# Substitutions in a minibinder against a Bacillaceae DUF4375 protein

The surface this binder covers combines two loop regions with the helices beside them. One loop is rich in charged residues and has a glycine among them, while the other mixes hydrophobic and polar side chains. Nearby, a helix presents tryptophan and tyrosine rings. The target is a DUF4375 domain-containing protein from Bacillaceae, and the sequence shown may be one domain of it.

Target: MKRHFFDSLEDEALGGACFEPYIPLIRGRDTKVKEELYQKLTTGQKALFMFYAYFNHAKNSIEEFYWWGAYYYAQPRAWKAIKNGLEYFGANEMMCLFVKLEQLFEAGNFSRSIEDFNVSYNDIEKDPELMESIALLNIDFTEISPKTLKDIGEKIRSNPSEYIQIVD

Starting binder: MRLTEDERERISAFAEEIAPRSKGLSGREAREELRKFLKKLFGDISTKDESKLFILFIELLAYYNSR

Predicted complex (target, then binder):
């Protein structure tokens, strides 16, 4: 990334800009290819990758917030990796939200394996109690997200070489 | 499980076909659609390999629904 472009970005935009180069490398690739890529990442890049893998879907609607949350909850290693990344970024409010979402899924006996995963985008419209619970968390998610993106951007700006190569 | 380029392209084409109706499917229903297709492509495969291909399938569905 060129120095001038990096310096022009707001803190909230840095995480997305640093994640964008990974999208074409993983799109349509099998799990083996993605695991091999992931293993080559730095600690900061891993944190960035896992958060944006979730956030880029979850930000779009309450249904995707719910569904992609349950999807990653069904993959314990991925779920843990998202939480570890939030801790790495010091994104404490978003971490608290993920803990509440985890508790909601645990109380609802949601699957902790992809083999038993049986969640639908339509679940919340059919279940008023679930809808109420998810809606409260989704409101918090929407309100907390700008600060989370800023926390990520500040972490990147404090040590850019962890995430990207800047060219003068 | 590593796929040949042909196998990957065929799974991707199937995901594109299913994508318009995929949001109306539960995880189990989507997995069953994939399982039937995979039986035609590979014959019998392990539950572990099917689960890895399900992850790929879900991500392709998301791609085709977002473009």

Every structure and every effect on binding described here is computed, not measured.

The binder has 67 residues and three helices. Its N-terminal region lies by target residues G28 to D30 and E36, and the start of helix 2 meets the target loop from I114 to Y121. Helix 3 runs across both loops and the target's W67, W68 and Y71. Each variant is compared with its parent, the best design up to that point.

## E29L

Binder E29 sits in helix 2 and makes no lasting contact with the target. The leucine variant is predicted to bind more weakly, so the parent stays. The variant cannot be placed on the target with confidence, and the contacts do not explain why. The loss of a charge may matter, or the glutamate may support the binder's own structure.

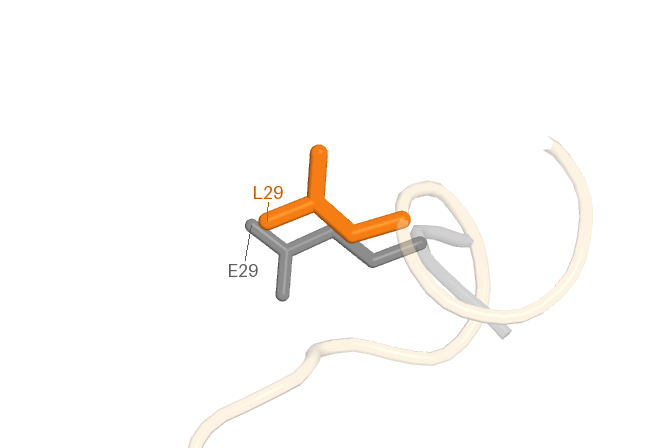
E29L, with no target residue near enough to draw; in the close-ups the old side chain is gray, the new one orange and target residues blue. In every panel, a dashed line is a polar contact in that particular model; the text follows the consensus of the predictions, so the two can differ.

## A62I

In helix 3, binder A62 rests against target W68. With isoleucine here, predicted binding is far weaker, and alanine is kept. No reliable pose emerges. Alanine lets a helix come very close to an aromatic ring, and the larger isoleucine probably does not fit that space. Its branch at the beta carbon also makes it less favorable in a helix.

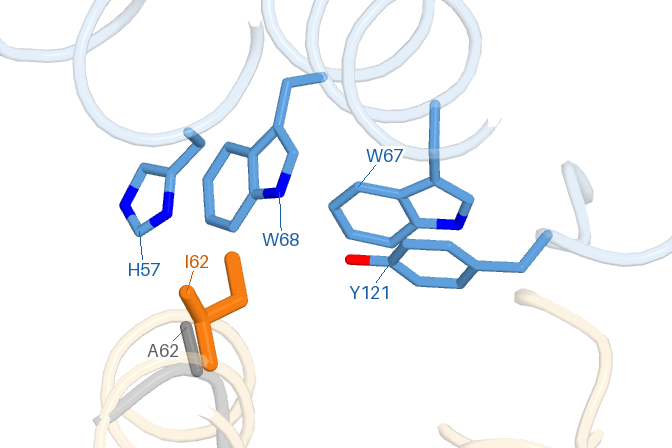
A62I laid onto the parent's pose, with target H57, W67, W68 and Y121.

## E59D

Binder E59, also in helix 3, forms a salt bridge with target K34. Shortening it to aspartate gives a design predicted to bind far more tightly, and this becomes the parent.

D59 keeps the salt bridge and adds a hydrogen bond to the backbone of target G28. Both side chains carry the same charge, so the gain likely comes from geometry. With one methylene fewer, the carboxylate seems well placed between the lysine and the loop, and it has less flexibility to give up on binding.

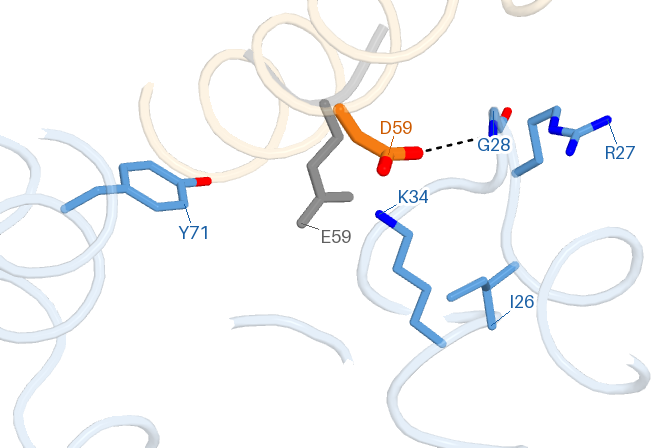
E59D, with target I26, R27, G28, K34 and Y71.

## R28K

Near the start of helix 2, binder R28 lies against target N118 and shares a hydrogen bond with it that involves the backbone. Lysine leaves predicted binding about the same, and the parent is retained. K28 preserves both interactions and adds a backbone-to-backbone hydrogen bond with target F117. This position appears to rely on main-chain placement and a long side chain, which either basic residue can provide.

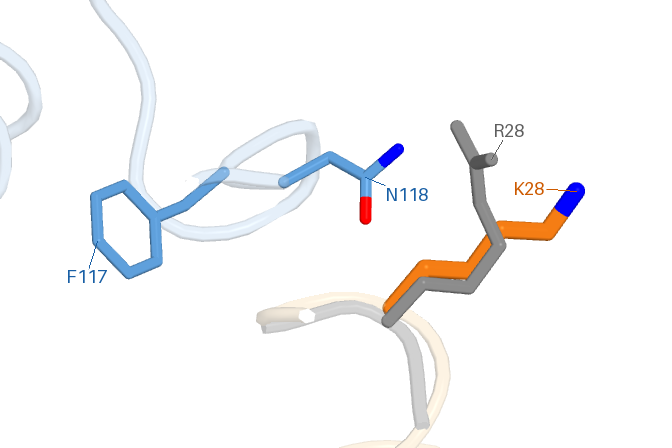
R28K, with target F117 and N118.

## L56V

Binder L56 reaches from helix 3 to cover target G28 and R29. The valine variant is predicted to bind far more weakly and is set aside.

V56 has no persistent contact with the target, and the binder shifts position. Binder R8 gains a salt bridge with target D30, binder K23 gains a backbone hydrogen bond with target S120, and binder R31 moves its hydrogen bond from the backbone of target I114 to that of E115. Binder R8 also escapes the like charge of target R29, but the salt bridge between binder R2 and target E36 is lost. Valine is probably too short to reach the loop, and the new polar contacts do not appear to make up for that.

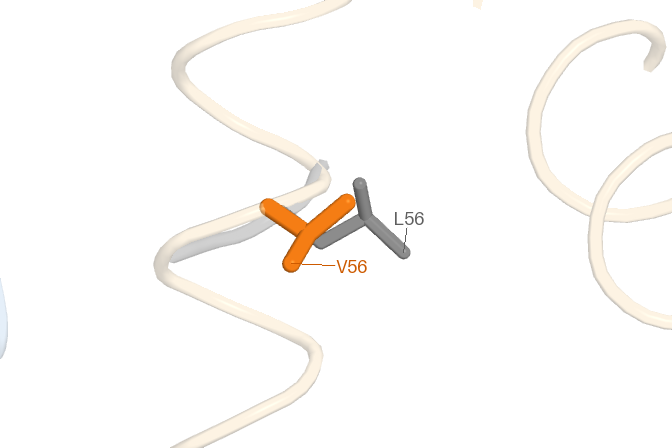
L56V, with the old binder laid onto the new pose and no target residue near enough to draw.

## G27P

Binder G27 begins helix 2, where its backbone hydrogen-bonds to the backbone of target V119. Proline makes predicted binding far weaker, leaving the parent unchanged. The modelled complex has no dependable arrangement. Proline lacks an amide hydrogen and adds a rigid ring, so it may both remove the hydrogen bond and crowd a spot where the main chains meet.

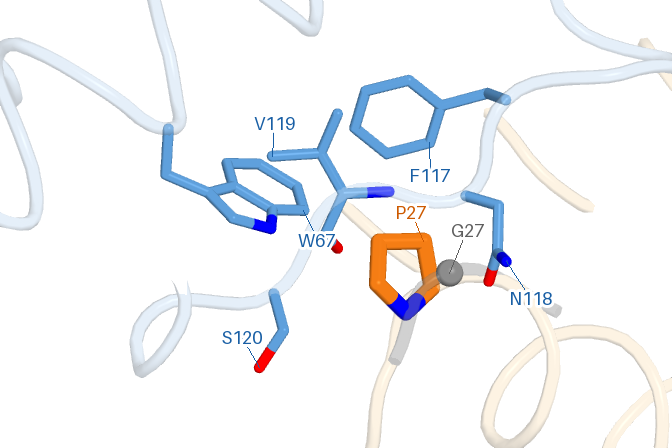
G27P laid onto the parent's pose, with target W67, F117, N118, V119 and S120.

## I55M

From helix 3, binder I55 only grazes target Y71, Q75 and I114. The methionine variant is predicted to bind more tightly and takes over as the parent, carrying D59 with it.

M55 settles against target I114. Nearby, binder T47 comes into contact with target E115, while binder S51 loses its hydrogen bond and close contact with that glutamate. The longer, unbranched methionine can plausibly reach a hydrophobic surface that isoleucine only skims.

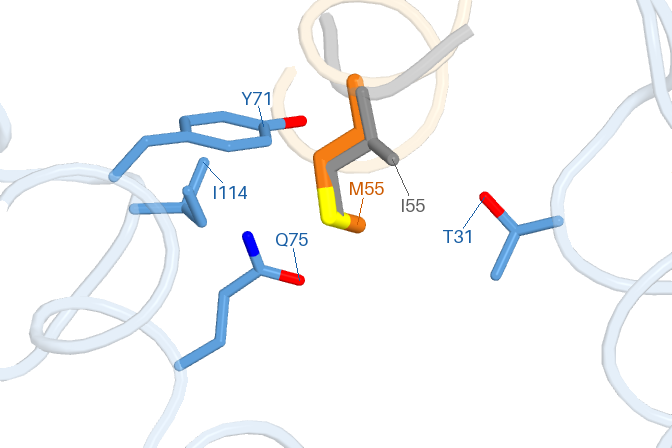
I55M, with target T31, Y71, Q75 and I114.

## L60T

Binder L60 lies over target G28, one helical turn from L56. Predicted binding falls far below the parent's with threonine, so leucine remains. The variant's placement is uncertain. A glycine leaves the target's backbone open for a large nonpolar side chain to cover, and the shorter, more polar threonine is probably unable to do so.

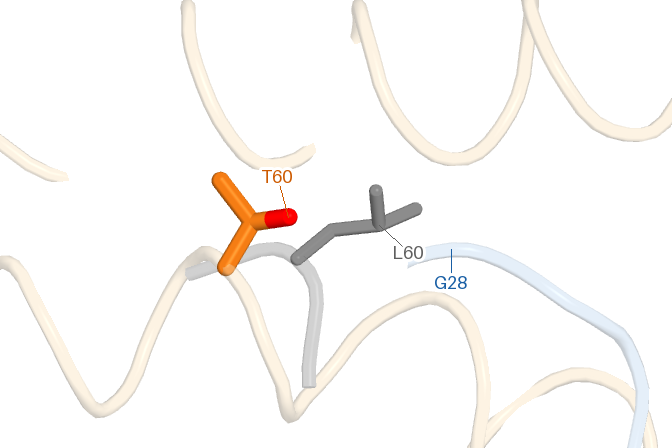
L60T laid onto the parent's pose, with target G28.

## M55A

The parent's M55 leans on target I114. Cut back to alanine, it yields a variant predicted to bind far more weakly, and methionine stays. No convincing pose is found. A methyl group presumably leaves the space beside target I114 empty, consistent with the idea that this position needs reach.

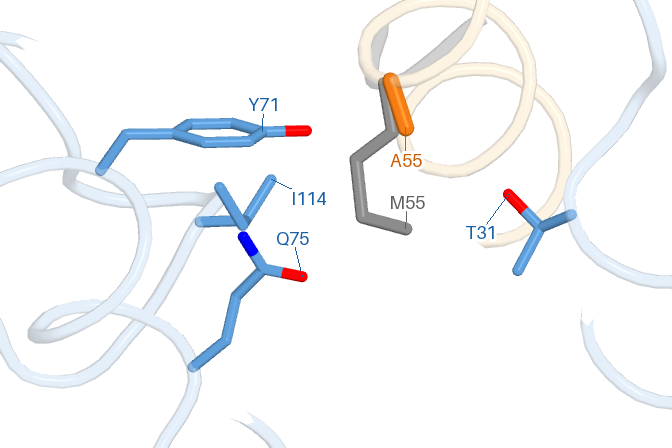
M55A, with target T31, Y71, Q75 and I114.

## M1Q

Binder M1, in the N-terminal loop, just brushes target D30. The glutamine variant is predicted to bind far more weakly and is not carried forward. Q1 touches target D30 just as lightly, and binder L3 gains a backbone hydrogen bond with the same aspartate. These contacts do not account for so large a loss.

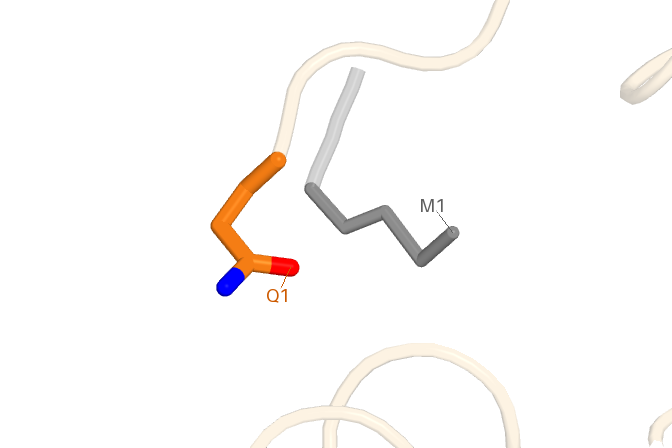
M1Q, with no target residue near enough to draw.

## S51N

In the current parent, S51 of helix 3 makes only glancing contact with target I114 and E115. Tighter binding is predicted with asparagine, which joins M55 and D59 in the new parent. N51 fits against both target residues. Its extra length likely closes a gap, while its polar amide suits a partly exposed site next to a glutamate.

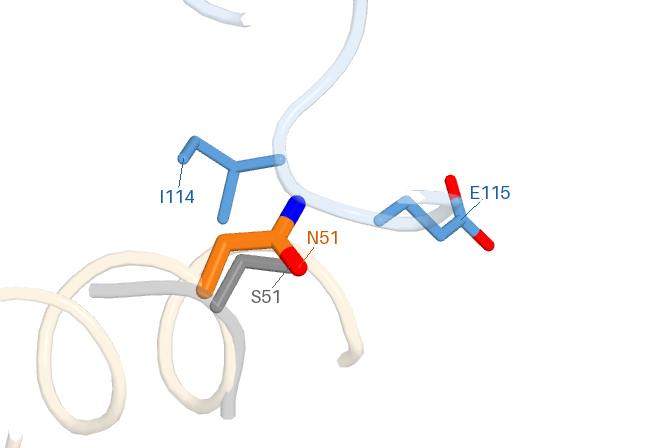
S51N, with target I114 and E115.

## M55E

With N51 in place, binder M55 contacts target Q75 as well as I114. Glutamate is predicted to bind more weakly, and the parent stands.

E55 is only loosely in touch with target T31, Y71, Q75 and I114. The parent's salt bridge between binder K23 and target E64 also disappears. Glutamate has much of methionine's length, but its charged tip is a poor partner for target I114. Taken with the isoleucine and alanine results, this suggests that the position needs both length and nonpolar character.

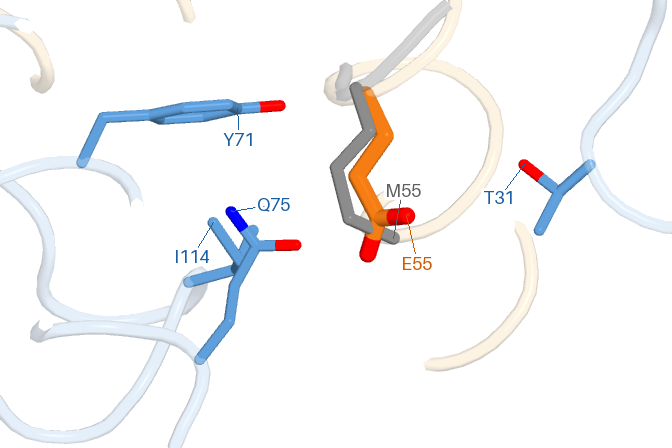
M55E, with target T31, Y71, Q75 and I114.

## G24E

Binder G24, at the end of helix 1, has no regular partner on the target. Predicted binding is essentially unchanged with glutamate, and the substitution is not adopted. E24 finds no partner either, so the added side chain probably sits in solvent.

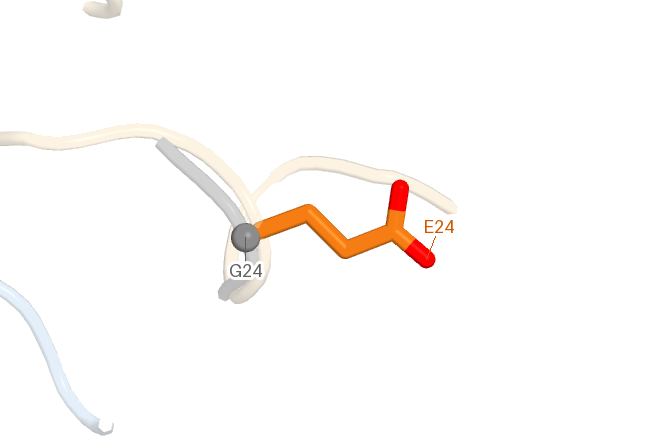
G24E, with no target residue near enough to draw.

## K48E

Binder K48 lies early in helix 3, without sustained contact with the target. Reversing its charge makes little difference to predicted binding, so lysine is kept. E48 also stays clear of the target. The salt bridge between binder K23 and target E64 is lost here too, which suggests that it contributes little and may not explain the M55E result.

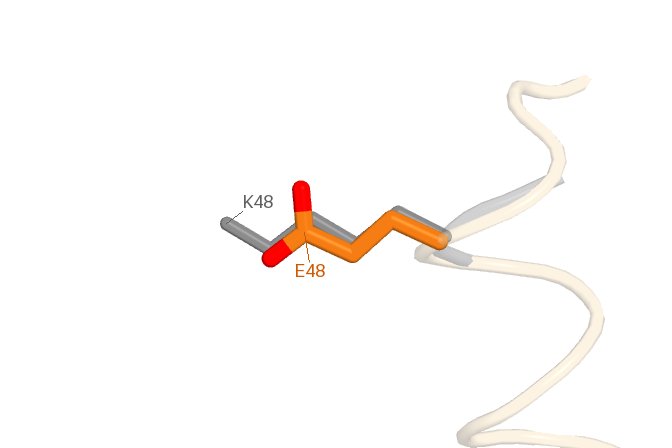
K48E, with no target residue near enough to draw.

## I45V

In the loop before helix 3, binder I45 does not consistently touch the target. The valine variant is predicted to bind about as tightly as the parent, which remains in place. V45 is likewise away from the interface, where trimming a methyl group seems to be tolerated.

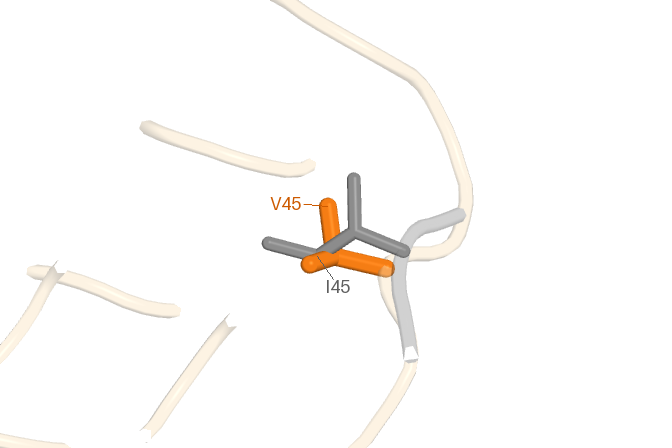
I45V, with no target residue near enough to draw.

## I58L

Binder I58, in helix 3, nestles among target W67, W68 and Y71. Its isomer leucine is predicted to bind more weakly, so isoleucine stays.

L58 still meets target W67 and Y71 but no longer W68. Elsewhere, binder R2 moves up against the like-charged target K32, and the salt bridge from binder K23 to target E64 is lost. Since the isomers have the same size, the likely cause is shape: isoleucine's branching seems to match the aromatic cluster better.

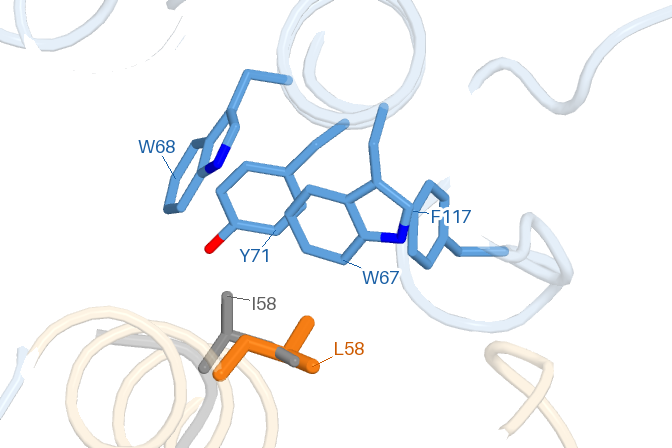
I58L, with target W67, W68, Y71 and F117.

## The resulting design

The best design is S51N/I55M/E59D, with all three substitutions in helix 3. It is predicted to bind far more tightly than the starting binder, and its interface is modelled with confidence. Binder D59 retains the salt bridge with target K34, although its hydrogen bond to target G28 does not persist in this model.

Final binder: MRLTEDERERISAFAEEIAPRSKGLSGREAREELRKFLKKLFGDISTKDENKLFMLFIDLLAYYNSR

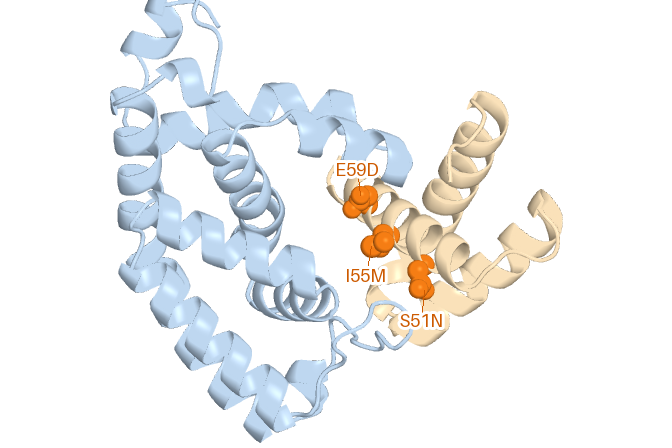
The whole final complex, with the target pale blue, the binder pale orange and the side chains that differ from the start as orange spheres.

## What this target wants from a binder

The predictions favor a closely fitted helix 3. Against the target's aromatic cluster, they prefer isoleucine at binder position 58 and a small alanine at 62. Over target G28 they prefer leucines at 56 and 60, with a short acidic residue at 59 to meet target K34. Beside target I114, they favor a long nonpolar methionine at 55 and asparagine at 51. Binder F54 and Y63 also make contacts, but their importance is untested.

At the start of helix 2, the models favor glycine over proline at binder position 27, against the backbone of target V119, and accept arginine or lysine at 28. Binder positions 24, 45 and 48 tolerate the substitutions tried.

The predictions argue against added bulk at binder position 62, shorter side chains at 56 or 60, and a small or acidic residue at 55. They also favor keeping binder M1 and E29, a reminder that a residue with little target contact is not always free to change.